Reading the interface of a minibinder for a GST N-terminal domain-containing protein

The starting design is a 63-residue minibinder that rests its third helix against a GST N-terminal domain-containing protein from Gammaproteobacteria. Every structure and binding outcome described here comes from computation, not experiment.

Target sequence: MKVIRKLLGAIILFLDKVFTPSSINRSTEEQEVVDNATKNLKLYQFKSCPFCVKVRRQIKRLNLNIEIVEVKPGTSSETDLINLGGKRKVPCLRITKENSDKWLYESNDIIKYLEKEYF

Starting binder sequence: KPSPEEITQRIIDIADRLASLFGGEKGKKLGSDSEEPDDSVEIAADFLAIKEMLEEIRDRLRQ

A model of the two together, with the target as the first chain:
């Protein structure tokens, strides 16, 4: 069934590209504050993963600039996700603060977190 | 002629039926039983994601 999964992934990416969600607008000064606050966030993902697409669409809706980390086997992105995050599962939002390093799993929880913090 | 909203809703309904077909009667199991994901469950999740994106498009068309 991997061929079907690849086809559905392509359809998902096509829909996402053609029907980009509407973004909120901020003043230039407000956007700079948000962009500085989100520099400590990283989204661990697979590009064609449907749950990752949901999170990326929320990032677009909230007009956020968050670093995207494509998880690749045998790289630090995978080992950090497993060893520091605790699960080889995407999407995962890494939230690094001065005294904490939090790994938030589950697409719906990530979506709610971003809405609460940055809407 | 059907409206873009009606066409979108028809595609939503098809995606929902396909998600149910691949996920089985319930689509997933919760509770005390062990679960092992398989390709059918993952395909159902793909169709549900397509459905959710189409629902967003439909909602924009209703406005």
């Amino acid at each position: 069934m991997k061929v079907i999964r690849k086809l559905l992934g392509a359809i998902i990416l096509f829909l996402d590209k053609v029907f980009t969600p509407s973004s909120i607008n901020r003043s230039t000064e407000e956007q700079e504050v948000v962009d500085n606050a989100t520099k400590n966030l990283k989204l661990y993902q697979f590009k064609s993963c449907p749950f990752c697409v949901k999170v990326r669409r929320q990032i677009k809706r909230l007009n956020l600039n968050i670093e995207i980390v494509e998880v690749k086997p045998g790289t630090s992105s995978e080992t950090d996700l497993i060893n520091l995050g605790g699960k080889r599962k995407v999407p995962c939002l890494r939230i690094t603060k001065e005294n904490s390093d939090k790994w938030l799993y589950e697409s719906n929880d990530i979506i709610k977190y971003l809405e609460k913090e940055y809407f | 002629k059907p409206s873009p909203e009606e066409i979108t809703q028809r595609i939503i309904d098809i995606a929902d039926r396909l998600a149910s077909l691949f996920g089985g009667e319930k689509g997933k199991k919760l509770g005390s039983d062990s679960e092992e994901p398989d390709d059918s469950v993952e395909i159902a999740a793909d169709f549900l994601a397509i459905k959710e994106m189409l629902e967003e498009i439909r909602d924009r068309l209703r406005q």

The binder's Ile43, Phe47, Ile50 and Met53 follow a hydrophobic stripe formed by the target's Ile4, Leu8, Ile11, Ile12 and Leu15. Alongside it, binder Glu42 and Asp46 form salt bridges with target Arg5, and binder Glu56 with target Arg57 and Arg61. Each mutant of the binder is made from, and compared with, the parent sequence, meaning the best design so far.

Consider I50Q, which replaces an isoleucine lying against target Ile11 and Ile12. Does it raise, lower or preserve binding?

Result: It lowers predicted binding sharply, and the mutant cannot be placed reliably on the target. A polar amide probably suits this oily surface poorly.

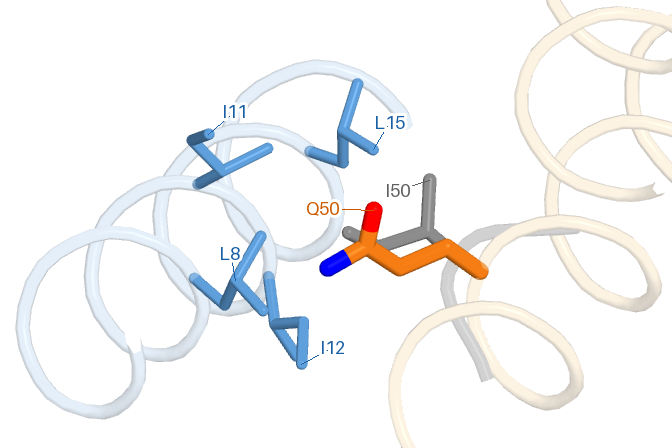
I50Q overlaid on the parent's pose, with the old side chain gray, the new one orange, and target Leu8, Ile11, Ile12 and Leu15 blue. These views use one predicted model apiece and draw its polar contacts as dashes; the description keeps to bonds found in a majority of the models.

Binder Asp33 sits in a loop and makes no consistent contact with the target. Could D33A weaken the interaction?

Result: Unlikely; it is predicted to strengthen it, and the mutant becomes the parent sequence. Ala33 has no consistent partner either, so the contacts do not explain the gain.

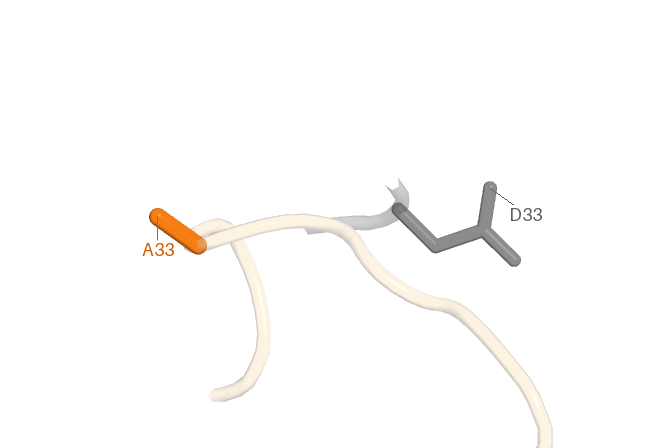
D33A, with the old binder overlaid on the new pose and no target residue near enough to draw.

In the third helix, Asp39 touches target Met1, Ala49 touches target Pro50, and Met53 meets target Ile12, Leu15, Asp16 and Arg57. Is D39E+A49L+M53F beneficial, detrimental or neutral?

Result: Neutral, by prediction, so the parent sequence stays. Leu49 additionally reaches target Ile12, Val53 and Lys54, but Phe53 loses Ile12, and binder Arg60 loses a hydrogen bond to target Thr20. Gains and losses may cancel.

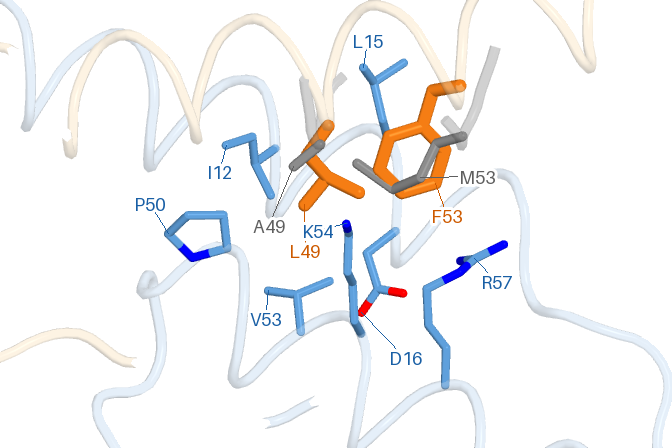
M53F and A49L among target Ile12, Leu15, Asp16, Pro50, Val53, Lys54 and Arg57.

Binder Ile50 now rests on target Ile11, Ile12 and Leu15. Is I50M worth making?

Result: Probably not; binding is predicted to fall steeply, and no dependable bound arrangement emerges. Methionine is also hydrophobic, which suggests that the site needs isoleucine's compact, branched shape as well.

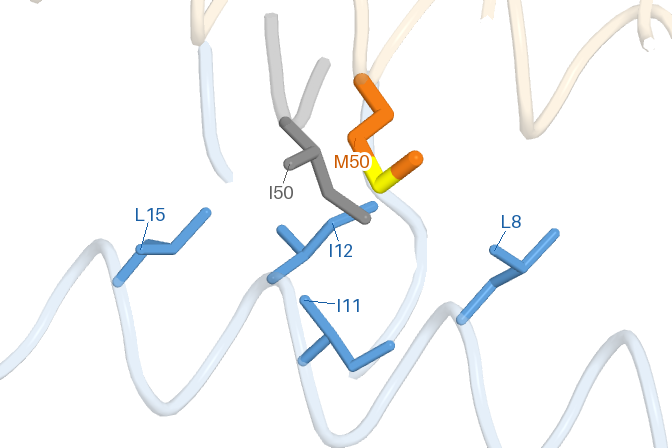
I50M beside target Leu8, Ile11, Ile12 and Leu15.

Along the third helix, Ile43 contacts target Met1, Ile4 and Arg5, Ala45 contacts target Phe51, and Glu52 pairs with target Lys54. Can you tell whether I43Y+A45F+E52Y improves affinity?

Result: Predicted affinity drops a long way. Tyr43 trades target Met1 for Leu8, Phe45 meets target Pro50 instead of Phe51, and Tyr52 touches Lys54 without the salt bridge. The large rings may crowd the interface, though no single replacement can be blamed.

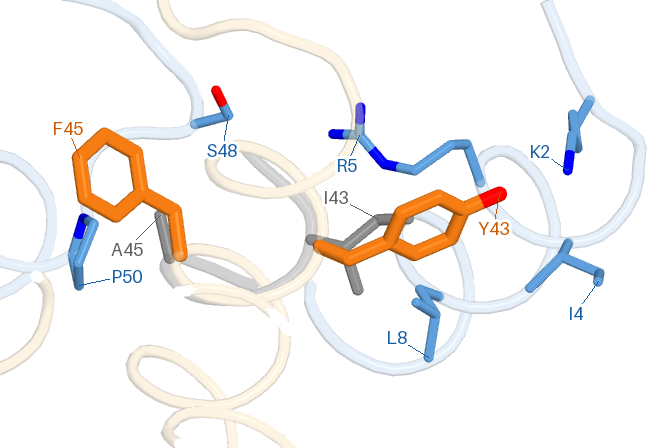
I43Y and A45F near target Lys2, Ile4, Arg5, Leu8, Ser48 and Pro50, with the old binder overlaid on the new pose.

I43S puts serine in place of the isoleucine touching target Met1, Ile4 and Arg5. Does this mutant represent an improvement?

Result: No, a large predicted regression, with no trustworthy placement on the target. Serine is probably too small and polar to cover this patch.

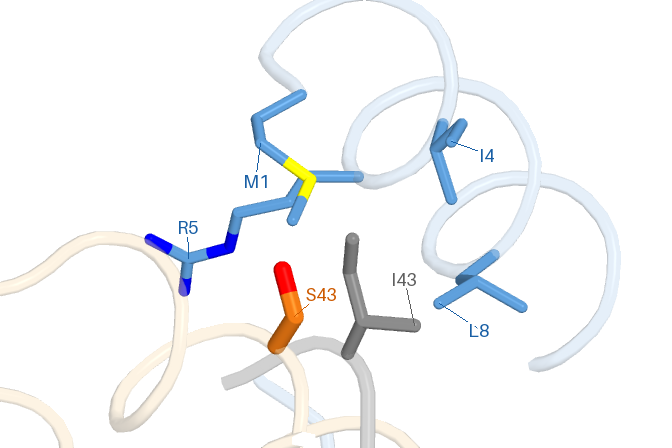
I43S beside target Met1, Ile4, Arg5 and Leu8.

Consider I43R, at the same site against target Met1, Ile4 and Arg5. Does it raise, lower or preserve binding?

Result: It lowers computed binding greatly. Of those partners, Arg43 keeps only Arg5, bringing like charges together, and binder Glu42 loses its salt bridge to that residue. Repulsion and lost hydrophobic contact probably both contribute.

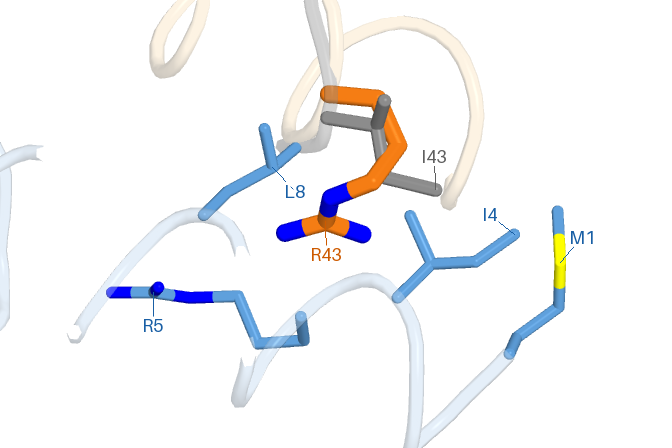
I43R beside target Met1, Ile4, Arg5 and Leu8.

I43L exchanges that isoleucine, with its contacts to target Met1, Ile4 and Arg5, for an isomer. Could it weaken the interaction?

Result: Yes, it is predicted to weaken it, though less severely than serine or arginine. Leu43 touches only Arg5, and binder Ile50 loses target Leu15. Where the side chain branches appears to matter.

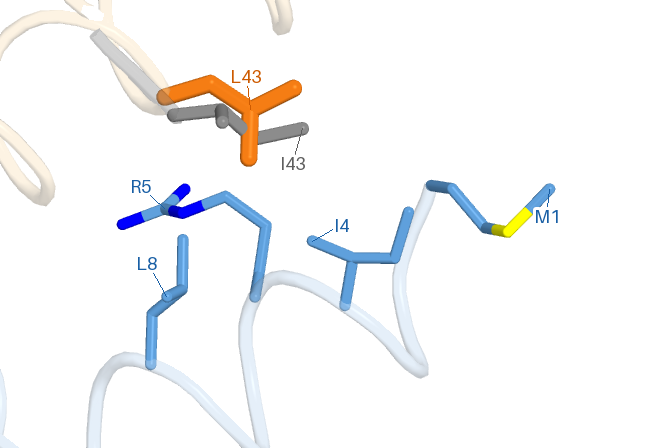
I43L beside target Met1, Ile4, Arg5 and Leu8.

I50T changes the residue lying on target Ile11, Ile12 and Leu15. Which label fits: beneficial, detrimental or neutral?

Result: Strongly detrimental in the prediction, which leaves the bound position uncertain. Threonine branches as isoleucine does, but is shorter and carries a hydroxyl, so branching alone seems insufficient.

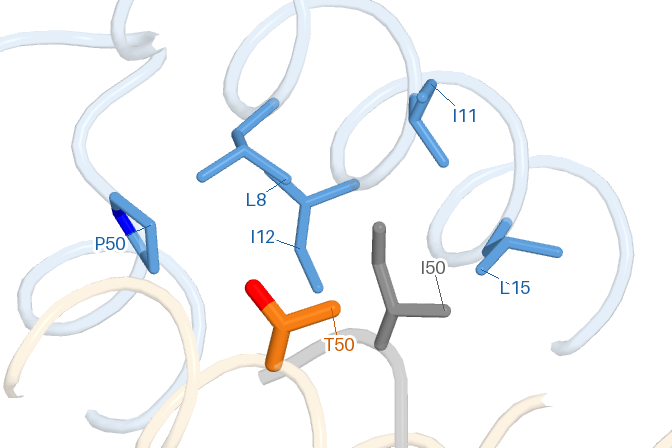
I50T near target Leu8, Ile11, Ile12, Leu15 and Pro50.

Binder Phe47, in the third helix, leans on target Leu8. Is F47V worth it?

Result: Probably not; binding is predicted to fall. Val47 still touches Leu8, and binder Ile43 now does too, so no lost partner explains the drop. The aromatic ring may simply bury more surface.

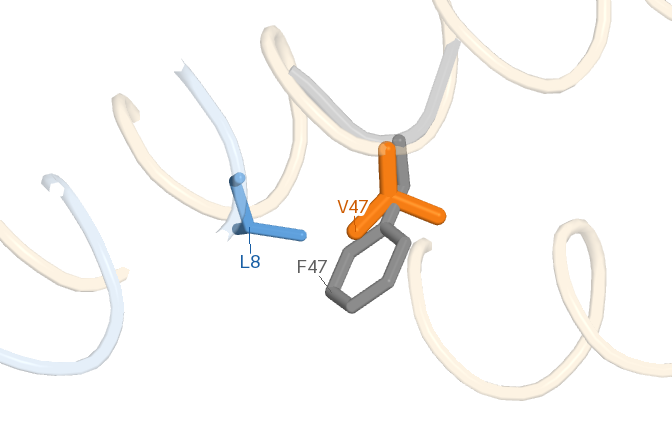
F47V next to target Leu8.

Binder Glu42, in the third helix, lies against target Arg5 and forms a salt bridge with it. Would you say that E42M improves affinity?

Result: Yes, predicted affinity improves, and E42M joins the parent sequence. Met42 gives up the salt bridge but still touches Arg5 and adds target Pro50 and Phe51. The new hydrophobic contact probably outweighs the lost charge pair.

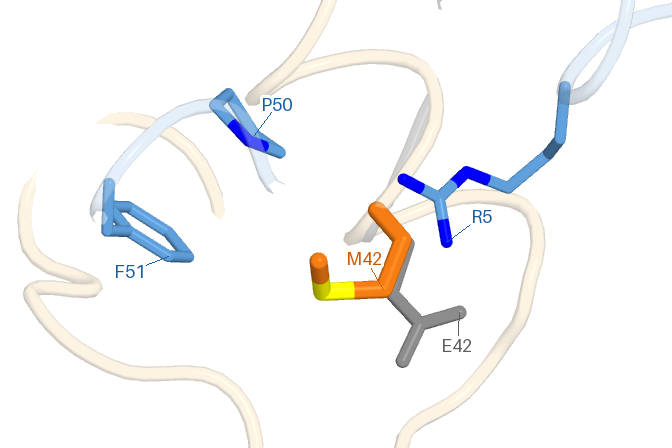
E42M among target Arg5, Pro50 and Phe51.

In the binder's loop, Gly31 hydrogen-bonds through its backbone to target Ser107. Does G31D represent an improvement?

Result: No; modelled binding is neither better nor worse, and glycine stays. Asp31 keeps the bonds and touches target Glu106, but the like charges may offset that added contact. Binder Glu52 also loses its salt bridge to target Lys54.

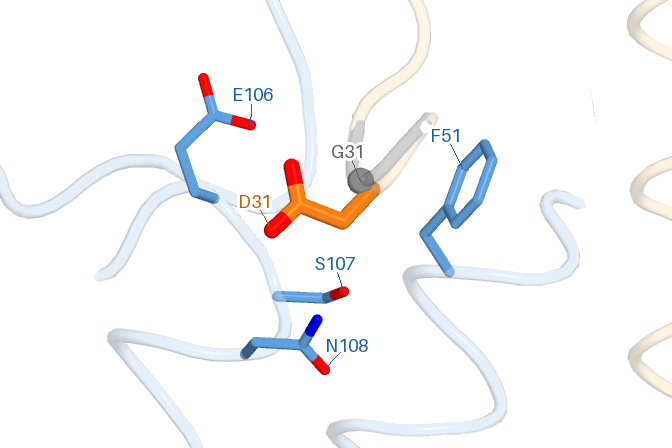
G31D near target Phe51, Glu106, Ser107 and Asn108.

Consider A33E, at a loop alanine that now shares a backbone hydrogen bond with target Val90. Does it raise, lower or preserve binding?

Result: It raises predicted binding and is carried forward. Glu33 keeps that bond, forms a salt bridge with target Arg5, and lies against target Phe46 and Cys49. Being one carbon longer than the original aspartate probably helps it reach them.

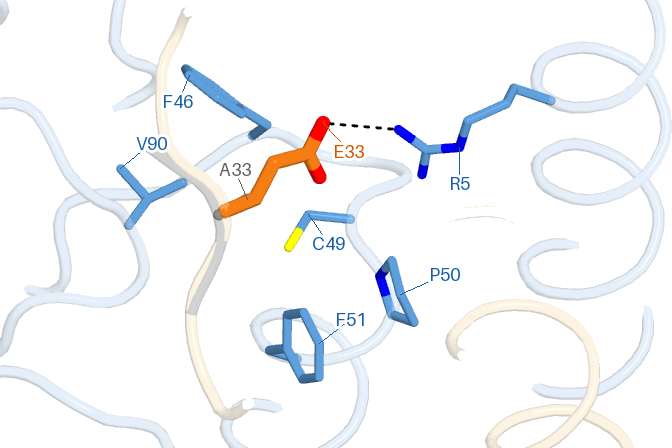
A33E among target Arg5, Phe46, Cys49, Pro50, Phe51 and Val90.

Ser20, in the binder's first helix, has no regular target partner, while Asp39 and Ile57 in the third touch target Met1 and Phe19, respectively. Could S20N+D39E+I57V weaken the interaction?

Result: Unlikely; it is expected to strengthen it, and all three replacements enter the parent sequence. Glu39 and Val57 keep the same partners, and Asn20 gains none. The contacts neither explain the gain nor single out its source.

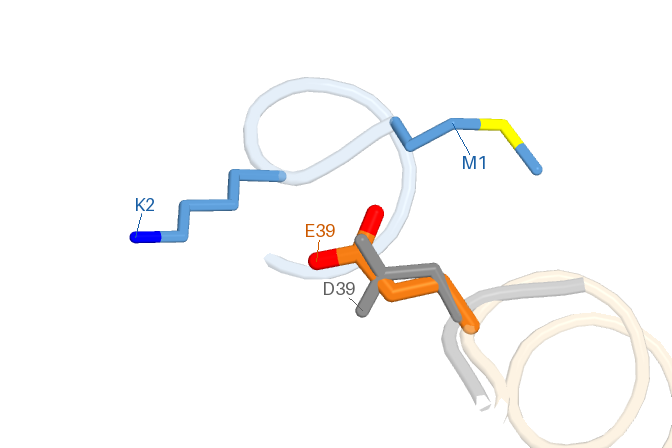
D39E beside target Met1 and Lys2.

E33A shortens the loop side chain that meets target Arg5, Phe46 and Cys49. Is it beneficial, detrimental or neutral?

Result: Detrimental to predicted binding, so Glu33 stays. Alanine retains only the backbone bond to target Val90, supporting the idea that glutamate's side-chain contacts account for its advantage.

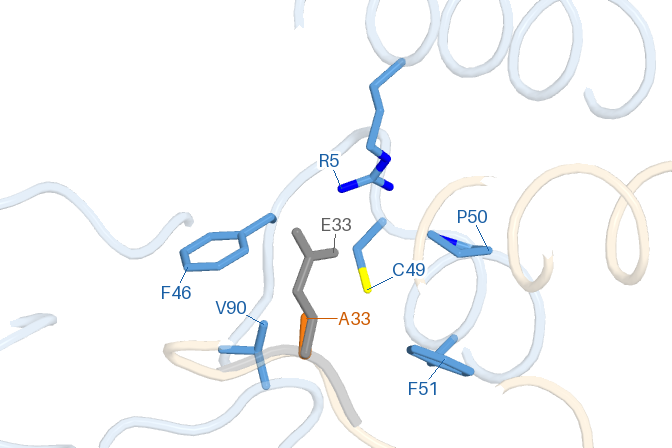
E33A among target Arg5, Phe46, Cys49, Pro50, Phe51 and Val90.

Binder Glu52 now only grazes target Lys54. Is E52Y worth making on its own?

Result: Probably not; a loss of binding is predicted. Tyr52 finds no lasting partner, while in the binder's loop Gly31 loses its bonds to target Ser107 and Ser32 parts from target Lys89. The cost may be indirect, through a shift in how the loop sits.

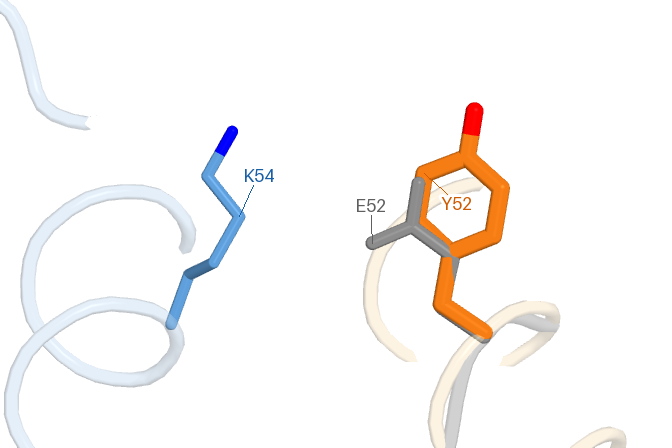
E52Y near target Lys54.

Ser34, in the binder's loop, touches target Lys89. Can you tell whether S34D improves affinity?

Result: Predicted affinity holds steady, and serine stays. Asp34 touches Lys89 without forming a salt bridge, so the added charge seems to bring little.

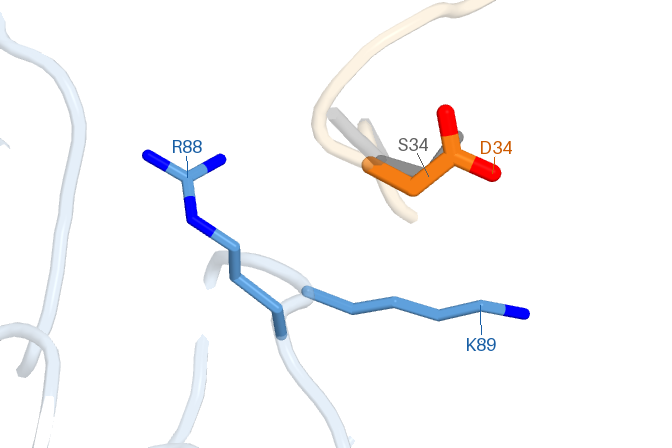
S34D beside target Arg88 and Lys89.

Binder Val57 rests on target Phe19. Does V57T represent an improvement?

Result: No; computed binding is about the same, and valine stays. The similarly shaped threonine keeps the contact, suggesting that this site tolerates a hydroxyl.

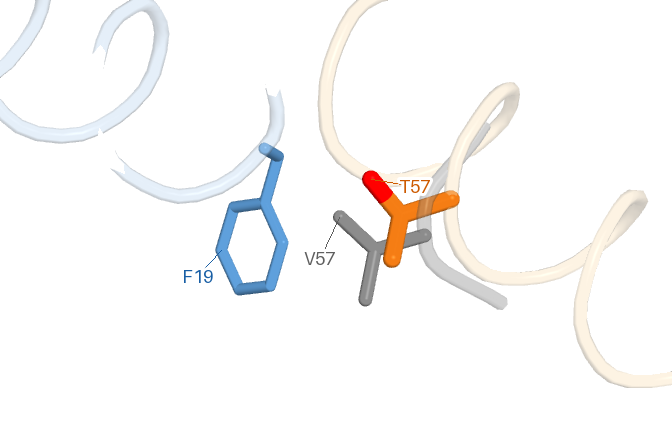
V57T next to target Phe19.

Consider E35P, at a loop residue touching target Arg88. Does it raise, lower or preserve binding?

Result: It preserves predicted binding and is not carried forward. Pro35 still touches Arg88, and binder Glu33 adds contact with target Phe51. A negative charge appears dispensable at position 35.

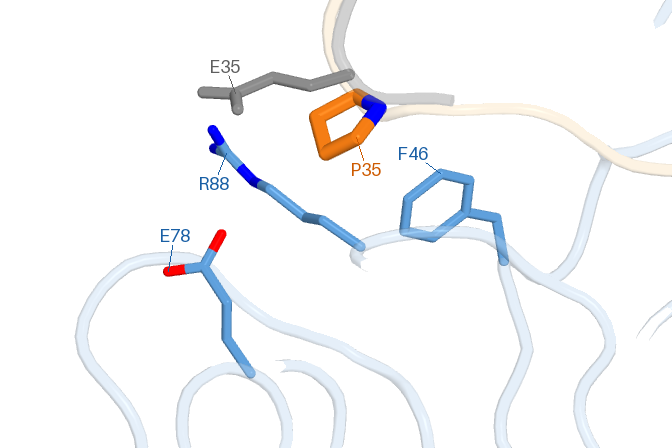
E35P near target Phe46, Glu78 and Arg88.

The best design overall carries S20N+D33E+D39E+E42M+I57V. It is predicted to bind far better than the starting design, and its interface is modelled with confidence.

Final binder sequence: KPSPEEITQRIIDIADRLANLFGGEKGKKLGSESEEPDESVMIAADFLAIKEMLEEVRDRLRQ

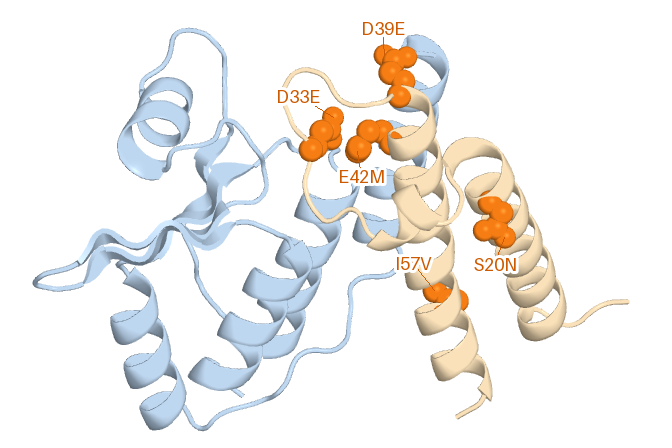
The whole final complex, with the target pale blue, the binder pale orange and the side chains that differ from the start as orange spheres.

What, then, does this target want from a binder? The predictions favor a helix fitted closely to the target's hydrophobic stripe, with isoleucine at binder positions 43 and 50, where every alternative tried falls short, and phenylalanine over valine at 47. At 42 they favor methionine, which reaches target Pro50 and Phe51. In the loop they favor glutamate at 33, long enough to pair with target Arg5, alongside backbone hydrogen bonds to target Val90 and Ser107. The best design also keeps the salt bridges from binder Asp46 to target Arg5 and from binder Glu56 to target Arg57 and Arg61, though no mutant tests them directly.

Binder positions 31, 34, 35 and 57 tolerate the replacements tried. The predictions argue against polar or differently shaped side chains at 43 and 50, a positive charge at 43 beside target Arg5, and tyrosine at 52.